The target is a sensory transduction regulator from Desulfatibacillum, or possibly a single domain of it.

Target sequence: MAGSWNCVRTRDLLEDLGVSIVKEDVSRGLLVASDEANAIINMVFDCDGEVLIMEQIVSVVPENNTEEFFKRVLQINREILYGAFAVDINARVLLFRATHPFDRLTKYMIESSLRGLEQAMGLFGTELARFHSAAG

The binding site is made mostly of strands. They present a broad nonpolar surface, including Val22, Leu30, Val32, Val44, Ile57, Val60, Val93 and Leu95, with polar and charged residues such as Lys23, Asp25, Asp46, Glu55 and Ser59 alongside. Loops contribute Ile41, Asn42, Asp88, Asn90 and Arg92, and a helix contributes Arg28. Our binder is a minibinder of 84 residues.

Starting design: MSRKLSKEEREDIRLPVDSALEAAGMSFEQFLEILKKSNPEEFDKEVDNILEIAIHQLRAFFGGDRKELYKLVKQFLKEEVKKQ

This is the structural model for those sequences.
């Protein structure tokens, strides 16, 4: 029941921000949304709890120079407001993740996380992608 | 599995699959071409690769049993290859 209210609220805020809802399952408190021109690609919004969890698969972790890749990602995280890059348990997938309490959730909080990912990909995306190049 | 996936199930599987393929720099159409040329062992490895990348999204859509998620993704991909 609480997830349904939070899911509807989150959906309404995303629509107000002009983000396209790709999938909605209010009974499970789940949304998927995209704004591909602005780097939001099938971002998952998990509304089933006291905290909104925003999570997007960004890339695979490169096979080579992994330590330098992680150091750089951690440095880039200092440039991101209201979210961060993270890795999955096996450190094979780079994710973007942000969390916001539903208590007093605002459009600004969601927007800041979305713009954070967009700006990080715009500023650093090409640099991060170079880690997948063959080491010569 | 002989049971056909519902439209909703197919959509719920397709989204995480597309996300995994995008992270790997590949379109769904390119992936289907690889699967068509795959022997059974290669096919299963590709299913494992997709599952590993997309497991968090798949759990969000379906819940937590990795073995069940593997079977769903494999069935979905087999059906998509047959549509061609």
């Amino acid at each position: 029941m609480a997830g349904s209210w939070n899911c509807v609220r989150t959906r309404d805020l995303l629509e107000d921000l002009g983000v396209s809802i790709v999938k909605e399952d209010v009974s499970r408190g789940l949304l998927v949304a995209s704004d591909e021109a602005n780097a939001i690609i099938n971002m998952v919004f998990d509304c089933d709890g006291e905290v909104l969890i925003m999570e997007q698969i960004v890339s695979v972790v490169p096979e080579n120079n992994t330590e330098e890749f992680f150091k750089r990602v951690l440095q880039i995280n200092r440039e991101i407001l209201y979210g961060a890059f993270a890795v999955d348990i096996n450190a094979r997938v780079l994710l973007f993740r942000a969390t916001h309490p539903f208590d007093r959730l605002t459009k600004y909080m969601i927007e800041s996380s979305l713009r954070g990912l967009e700006q990080a990909m715009g500023l650093f995306g090409t640099e991060l992608a170079r880690f997948h190049s063959a080491a010569g | 599995m002989s049971r056909k996936l519902s439209k909703e199930e197919r959509e719920d599987i397709r989204l995480p699959v597309d996300s995994a393929l995008e992270a790997a720099g590949m379109s769904f159409e390119q992936f289907l071409e690889i699967l068509k040329k795959s022997n059974p062992e290669e096919f299963d490895k590709e299913v494992d690769n997709i599952l590993e990348i997309a497991i968090h999204q798949l759990r969000a859509f379906f819940g937590g049993d990795r073995k069940e998620l593997y079977k769903l993704v494999k069935q979905f991909l087999k059906e998509e290859v047959k549509k061609q």

The binder meets the site with its first and third helices. On the first, Glu8 and Asp12 form salt bridges with target Lys23, Leu15 lies against target Val22 and Lys23, and Ser19 hydrogen bonds to target Asn42. On the third, Ile53, Gln57 and Phe61 rest on the target's valines and Ile57, while Glu52 pairs with target Arg92.

All structures and binding effects described here are computed, and none is measured. Each candidate carries one swap in the binder and is compared with the current lead, meaning the best design so far. We begin with the starting design in that role.

According to the structural model, E52D leaves binding to the target essentially unaffected. Binder Glu52, on the third helix, lies against target Arg92 and forms a salt bridge with it. Aspartate is one carbon shorter but has the same charge, and it keeps both interactions. Elsewhere, binder Ala23 gains a backbone hydrogen bond with target Val60 and binder Asn49 a hydrogen bond to Arg92, while binder Leu15 slips off target Lys23. These shifts bring no net benefit, so the lead stays.

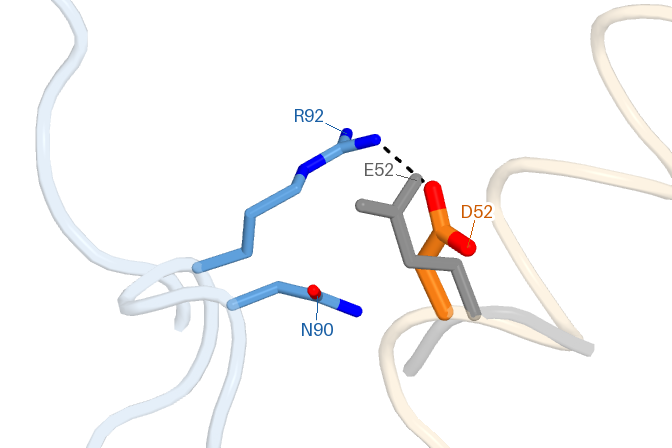
E52D is shown near target Asn90 and Arg92, with the old side chain in gray, the new one in orange and the target's residues in blue. The close-ups each come from a single predicted structure, whose polar contacts are dashed; only those that persist from model to model count as bonds in the text.

Binding is next evaluated for E22I, which is predicted neither to help nor to hurt. Binder Glu22, on the first helix, rests against Ile41 in a target loop, and isoleucine does the same. A nonpolar side chain looks like the natural partner for Ile41, but glutamate also has a short hydrocarbon stretch, which may already supply what this contact can use.

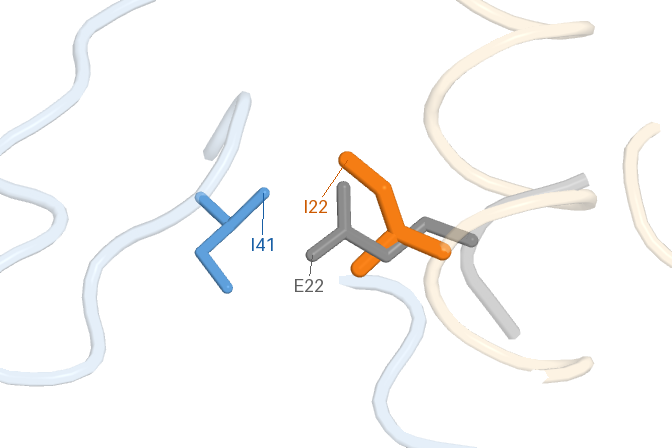
E22I is shown beside target Ile41.

Judged against the current lead, E22Y confers no appreciable change in predicted binding. The tyrosine lies on target Ile41, as the glutamate does, and finds no additional partner. Acidic, branched and aromatic side chains thus fare alike here, which suggests that position 22 has room to spare. We keep the starting design.

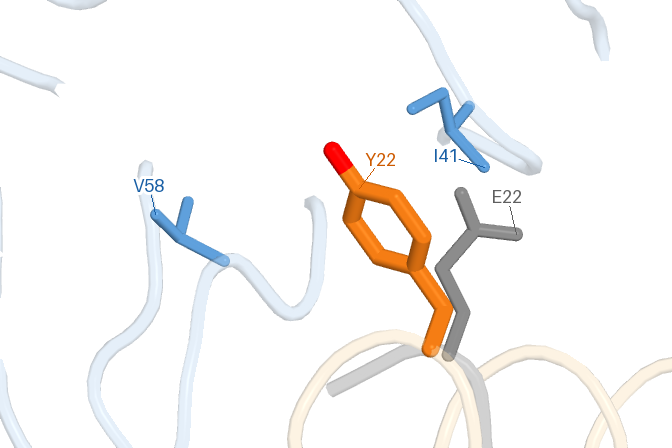
E22Y is shown with target Ile41 and Val58.

Following F61W, the binder is expected to bind the target more weakly. Binder Phe61, on the third helix, sits against target Val32 and makes a backbone hydrogen bond to target Arg28. With tryptophan, the model cannot place the binder reliably, so we have no new contacts to read. The larger double ring may simply be too bulky for this spot, and the swap is dropped.

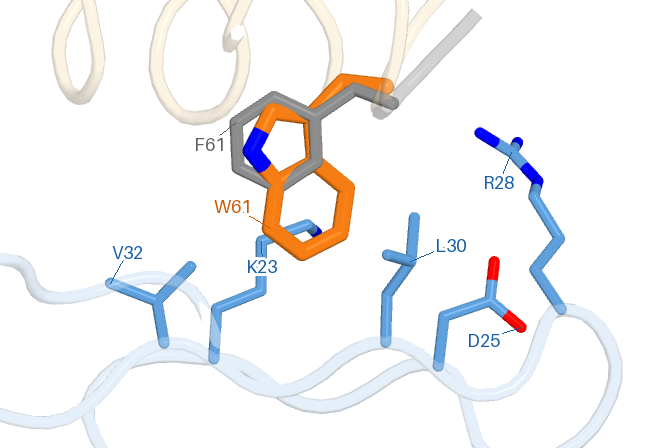
F61W is shown among target Lys23, Asp25, Arg28, Leu30 and Val32.

When D12R is applied, predicted binding weakens sharply. Binder Asp12, on the first helix, forms a salt bridge with target Lys23, and the arginine variant has no trustworthy docked arrangement. Reversing a charge can cost twice, by removing an attraction and putting a repulsion in its place. That is the likely trouble beside Lys23, and Asp12 stays.

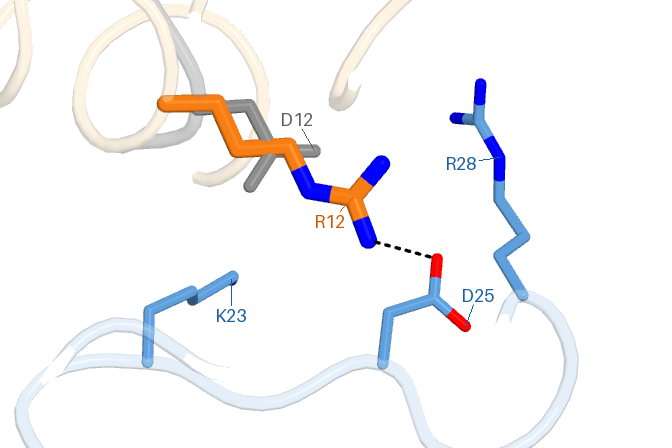
D12R is shown near target Lys23, Asp25 and Arg28.

It seems from the model that the L15F variant binds the target less strongly than the current lead. Binder Leu15, one turn further along the first helix, nestles against target Val22 and Lys23. Phenylalanine is also nonpolar, yet the position of the binder becomes uncertain. We can infer that shape matters here, since a rigid, flat ring may not fit where an aliphatic chain does. Leucine is retained.

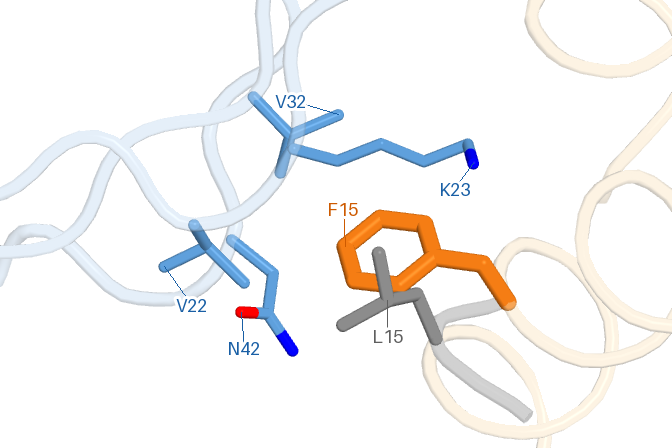
L15F is shown with target Val22, Lys23, Val32 and Asn42.

According to the structural model, F61M leaves binding about where it is. Methionine preserves the backbone hydrogen bond to target Arg28 and the contact with Val32, and it also reaches Leu30. Elsewhere, binder Asp12 settles against target Lys23, and binder Glu52 loses its packing on target Arg92. Taken with the tryptophan result, this suggests that position 61 does not need a ring and accepts a nonpolar side chain of moderate size. With nothing gained, Phe61 remains.

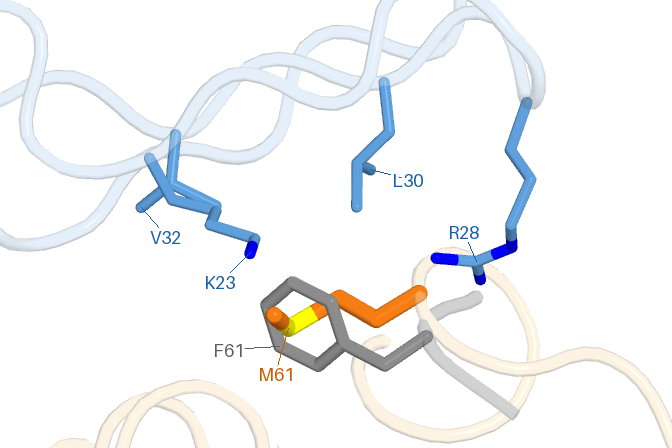
F61M is shown among target Lys23, Arg28, Leu30 and Val32.

Binding is evaluated for A23W, which hurts it severely in the prediction. Binder Ala23, on the first helix, touches Ser59 on a target strand. The tryptophan variant yields no dependable complex. When a side chain as small as a methyl group already reaches the target, there is often little space for more, so crowding is the probable cause. The swap is discarded.

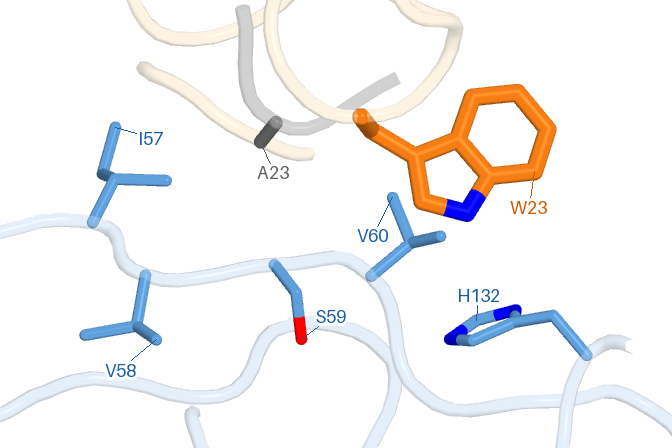
A23W, with the variant laid onto the earlier design's pose, is shown near target Ile57, Val58, Ser59, Val60 and His132.

Judged against the current lead, E22N confers improved predicted binding. Where glutamate rests on target Ile41, the shorter, neutral asparagine only grazes it. Binder Asp12 gains packing against target Lys23, and binder Glu52 loses its packing on target Arg92, but the same shifts accompany F61M without any benefit. Removing the charge is not a sufficient explanation either, because isoleucine and tyrosine remove it too. The contacts do not account for this gain. E22N is carried forward, and this candidate becomes the current lead.

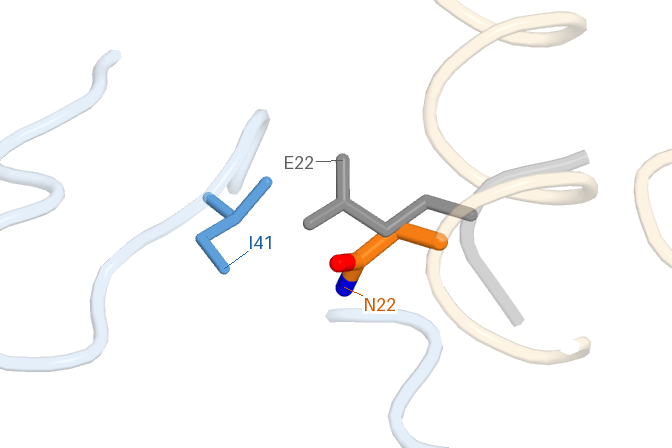
E22N is shown beside target Ile41.

Following A23G, the binder is predicted to bind more weakly. Glycine removes the methyl group with which binder Ala23 meets target Ser59, and the model no longer settles on a convincing placement. Glycine also tends to destabilize helices, so either the missing contact or a looser first helix could be responsible. Alanine is kept.

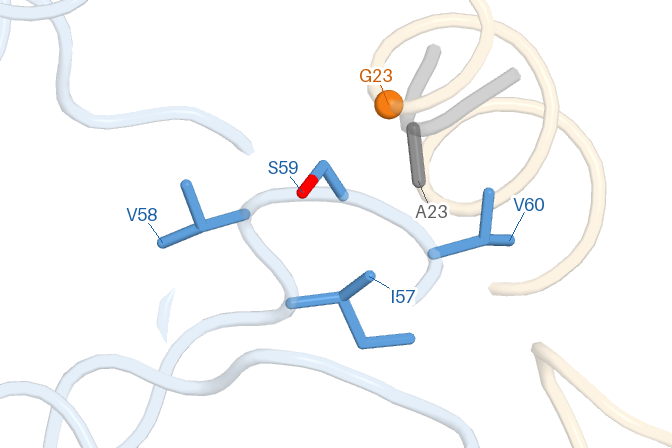
A23G is shown against target Ile57, Val58, Ser59 and Val60.

When A23E is applied, contact with the target should weaken greatly, according to the prediction. Again the contact between alanine and target Ser59 gives way to a complex that cannot be modelled with confidence. Glutamate is longer and charged, and forcing it against the strand would probably crowd the interface and strip water from its carboxylate. Position 23 appears to have a narrow size window, so Ala23 stays.

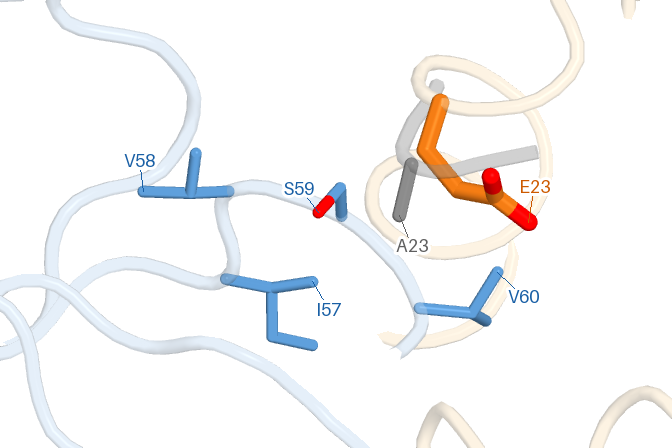
A23E is shown against target Ile57, Val58, Ser59 and Val60.

It seems that the I53V variant, as modelled, binds less strongly than the current lead. In the lead, binder Ile53 on the third helix lies against target Val60 and Val93. Valine keeps Val93 and touches target Ile57, but it loses Val60. The two side chains differ by just one carbon, so the extra reach of isoleucine is probably what lets it fill this nonpolar patch. The swap is not adopted.

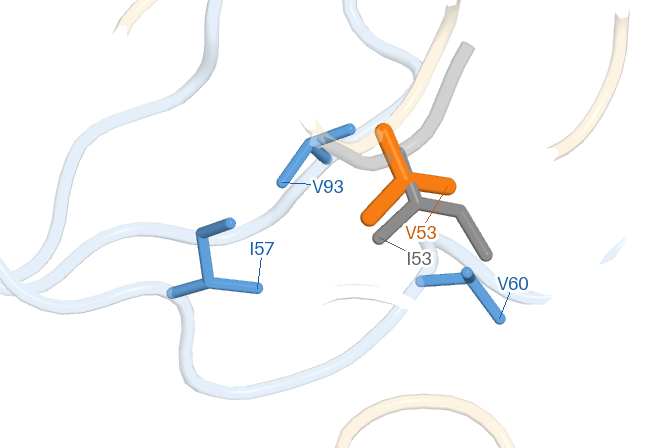
I53V is shown with target Ile57, Val60 and Val93.

According to the structural model, D18E decreases binding to the target. Binder Asp18, on the first helix, only brushes target Asn42, and the longer glutamate has no consistent partner on the target. Further away, binder Asp12 loses its packing on target Lys23, and binder Phe61 loses its packing on target Leu30. The swap may nudge the whole binder slightly, although the local contacts do not show how. Asp18 is retained.

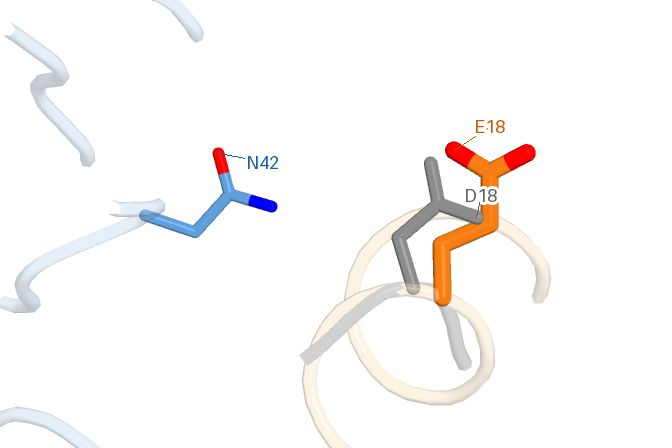
D18E is shown near target Asn42.

Binding is evaluated for A54D, which is predicted to hurt it. Binder Ala54, on the third helix, makes only glancing contact with target Ile57. With aspartate, no reliable binding geometry emerges. A carboxylate is a poor neighbor for isoleucine, and aspartate is less favorable than alanine within a helix, so either could explain the loss. The lead is unchanged.

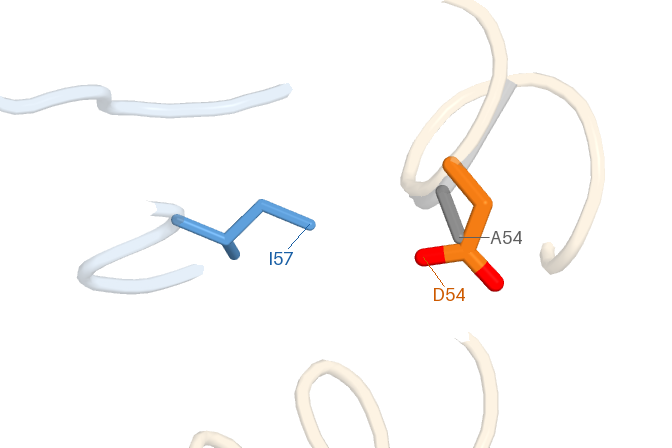
A54D is shown near target Ile57.

Judged against the current lead, E52W confers diminished predicted binding. Binder Glu52 has a salt bridge with target Arg92. Tryptophan instead lies against target Asn90 and Arg92, and binder Phe61 loses contact with target Leu30. The added surface apparently does not make up for the lost charge pair, a reading that also fits the tolerance of aspartate here. Glu52 stays.

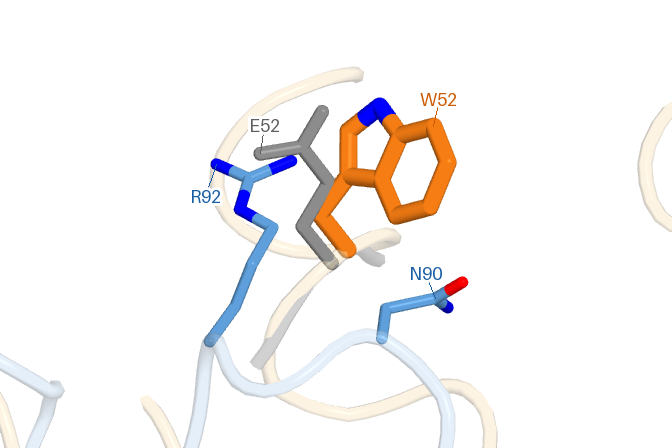
E52W is shown with target Asn90 and Arg92.

Following L15I, the binder is predicted to bind the target much more strongly. In the current lead, binder Leu15 touches target Val22 and makes a backbone hydrogen bond to target Asn42. Isoleucine keeps both and also packs against Lys23 and Asn42. The gain comes even though binder Asp12 loses its packing on Lys23 and binder Ala60 loses a backbone hydrogen bond to target Arg28.

Leucine and isoleucine have the same atoms, but isoleucine branches closer to the backbone. That shape presumably fits this surface better than either leucine or the bulkier phenylalanine. L15I joins E22N in the current lead.

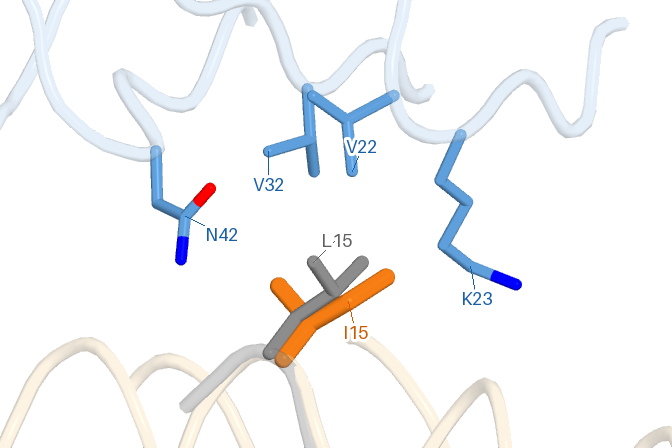
L15I is shown with target Val22, Lys23, Val32 and Asn42.

When A23G is applied to this new lead, predicted binding weakens drastically. This time we can read the contacts. Binder residue 23 gives up its packing on target Ser59 and forms a backbone-to-backbone hydrogen bond with target Val60. Binder Ala60 gains contact with target Leu30, but Ile15 loses target Lys23 and Gln57 loses target Ile57. The alanine methyl may act as a spacer that keeps both helices properly seated. Notice that a new hydrogen bond does not guarantee a better interface. Ala23 is kept again.

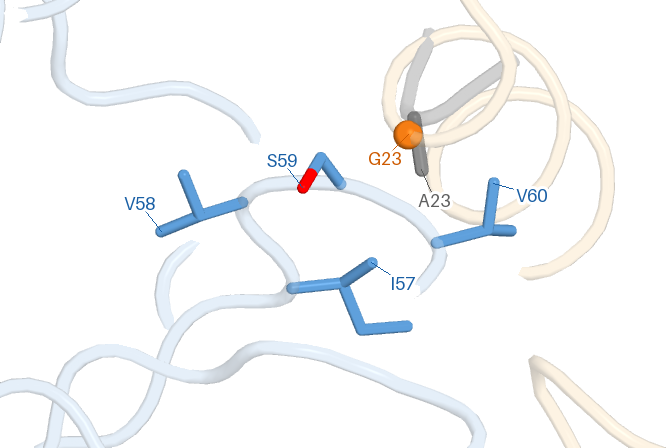
A23G in the Ile15 background is shown against target Ile57, Val58, Ser59 and Val60.

It seems that the E52D variant of the current lead binds about as strongly as the lead itself in the model. The shorter aspartate no longer packs against target Arg92, but it keeps the salt bridge. As in the starting design, the negative charge appears to matter more than the length of the chain carrying it. The swap offers no advantage and is left out.

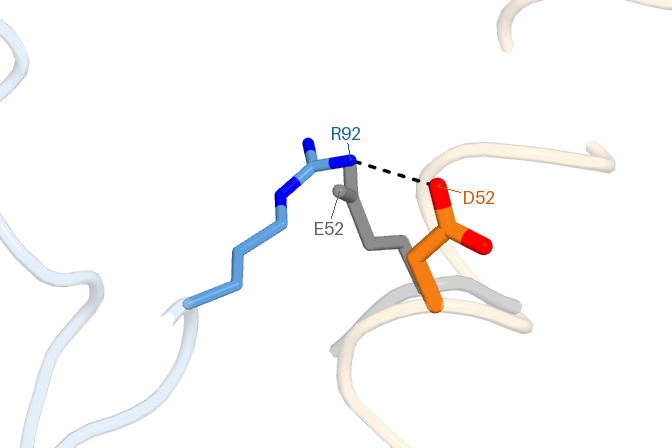
E52D in the Ile15 background is shown with target Arg92.

According to the structural model, A60F increases binding to the target. Binder Ala60, on the third helix, scarcely reaches target Arg28 and Leu30. Phenylalanine extends across target Leu30, Val44, Asp46 and Glu55, probably covering strand surface that alanine leaves open. On the first helix, Glu11 gains a salt bridge with target Lys23 and Asp12 gains one with target Arg28. Against this, binder Glu8 comes close to the like-charged target Asp25, and binder Phe61 loses a contact with Lys23. The balance is favorable, and A60F is carried forward.

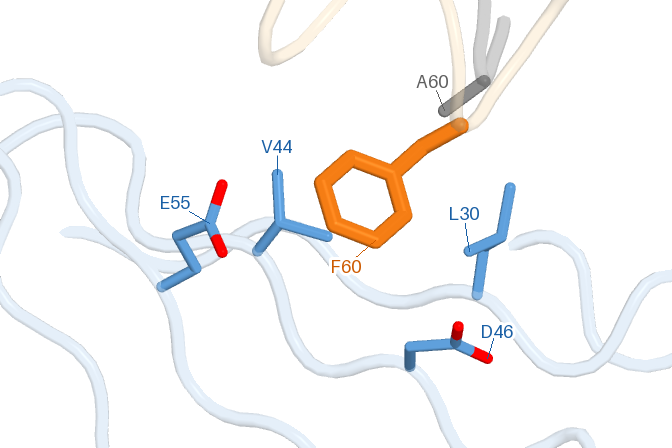
A60F is shown with target Leu30, Val44, Asp46 and Glu55.

The best design overall combines E22N, L15I and A60F. It is predicted to bind far better than the starting design, and its interface is modelled with confidence.

Final design: MSRKLSKEEREDIRIPVDSALNAAGMSFEQFLEILKKSNPEEFDKEVDNILEIAIHQLRFFFGGDRKELYKLVKQFLKEEVKKQ

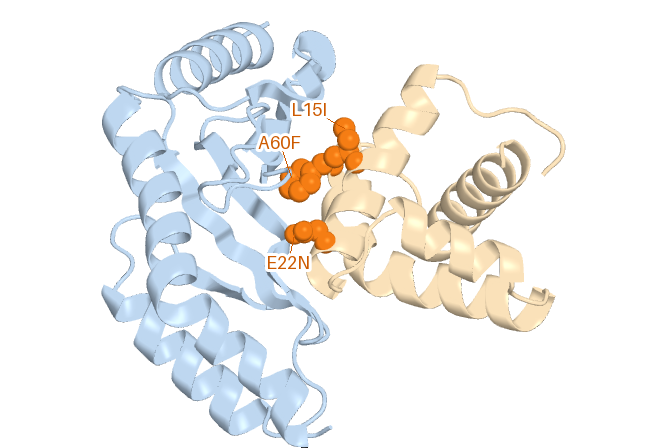
The whole final complex is shown with the target in pale blue, the binder in pale orange and the side chains that differ from the start as orange spheres.

What, then, does this target want from a binder? The predictions favor well-fitted nonpolar side chains over its strands. Isoleucine at binder position 15 meets target Val22, Lys23, Val32 and Asn42, and isoleucine at 53 spans Val60 and Val93. Phenylalanine at 60 covers the patch around Leu30 and Val44, while phenylalanine or methionine at 61 lies on Leu30 and Val32. Position 23, against target Ser59, does best with alanine.

Around this core, the predictions favor acidic residues at binder position 12, facing Lys23 and Arg28, and at 52, near Arg92, although that last salt bridge is not among the final design's contacts. Asparagine is preferred at 22, for reasons that remain unclear. Binder Ser19 and Gln57 hydrogen bond to target Asn42, Glu11 pairs with Lys23, and His56 hydrogen bonds to Asp88 while lying on Val93 and Leu95, but no swap tests these positions.

The same predictions argue against a positive charge at 12, phenylalanine at 15, tryptophan at 52 or 61, and glycine, glutamate or tryptophan at 23. They also disfavor shortening Ile53, lengthening Asp18 and placing aspartate at 54. Extra bulk pays off at position 60, where there appears to be open surface to cover, while at the close-fitting positions shape counts for more than size.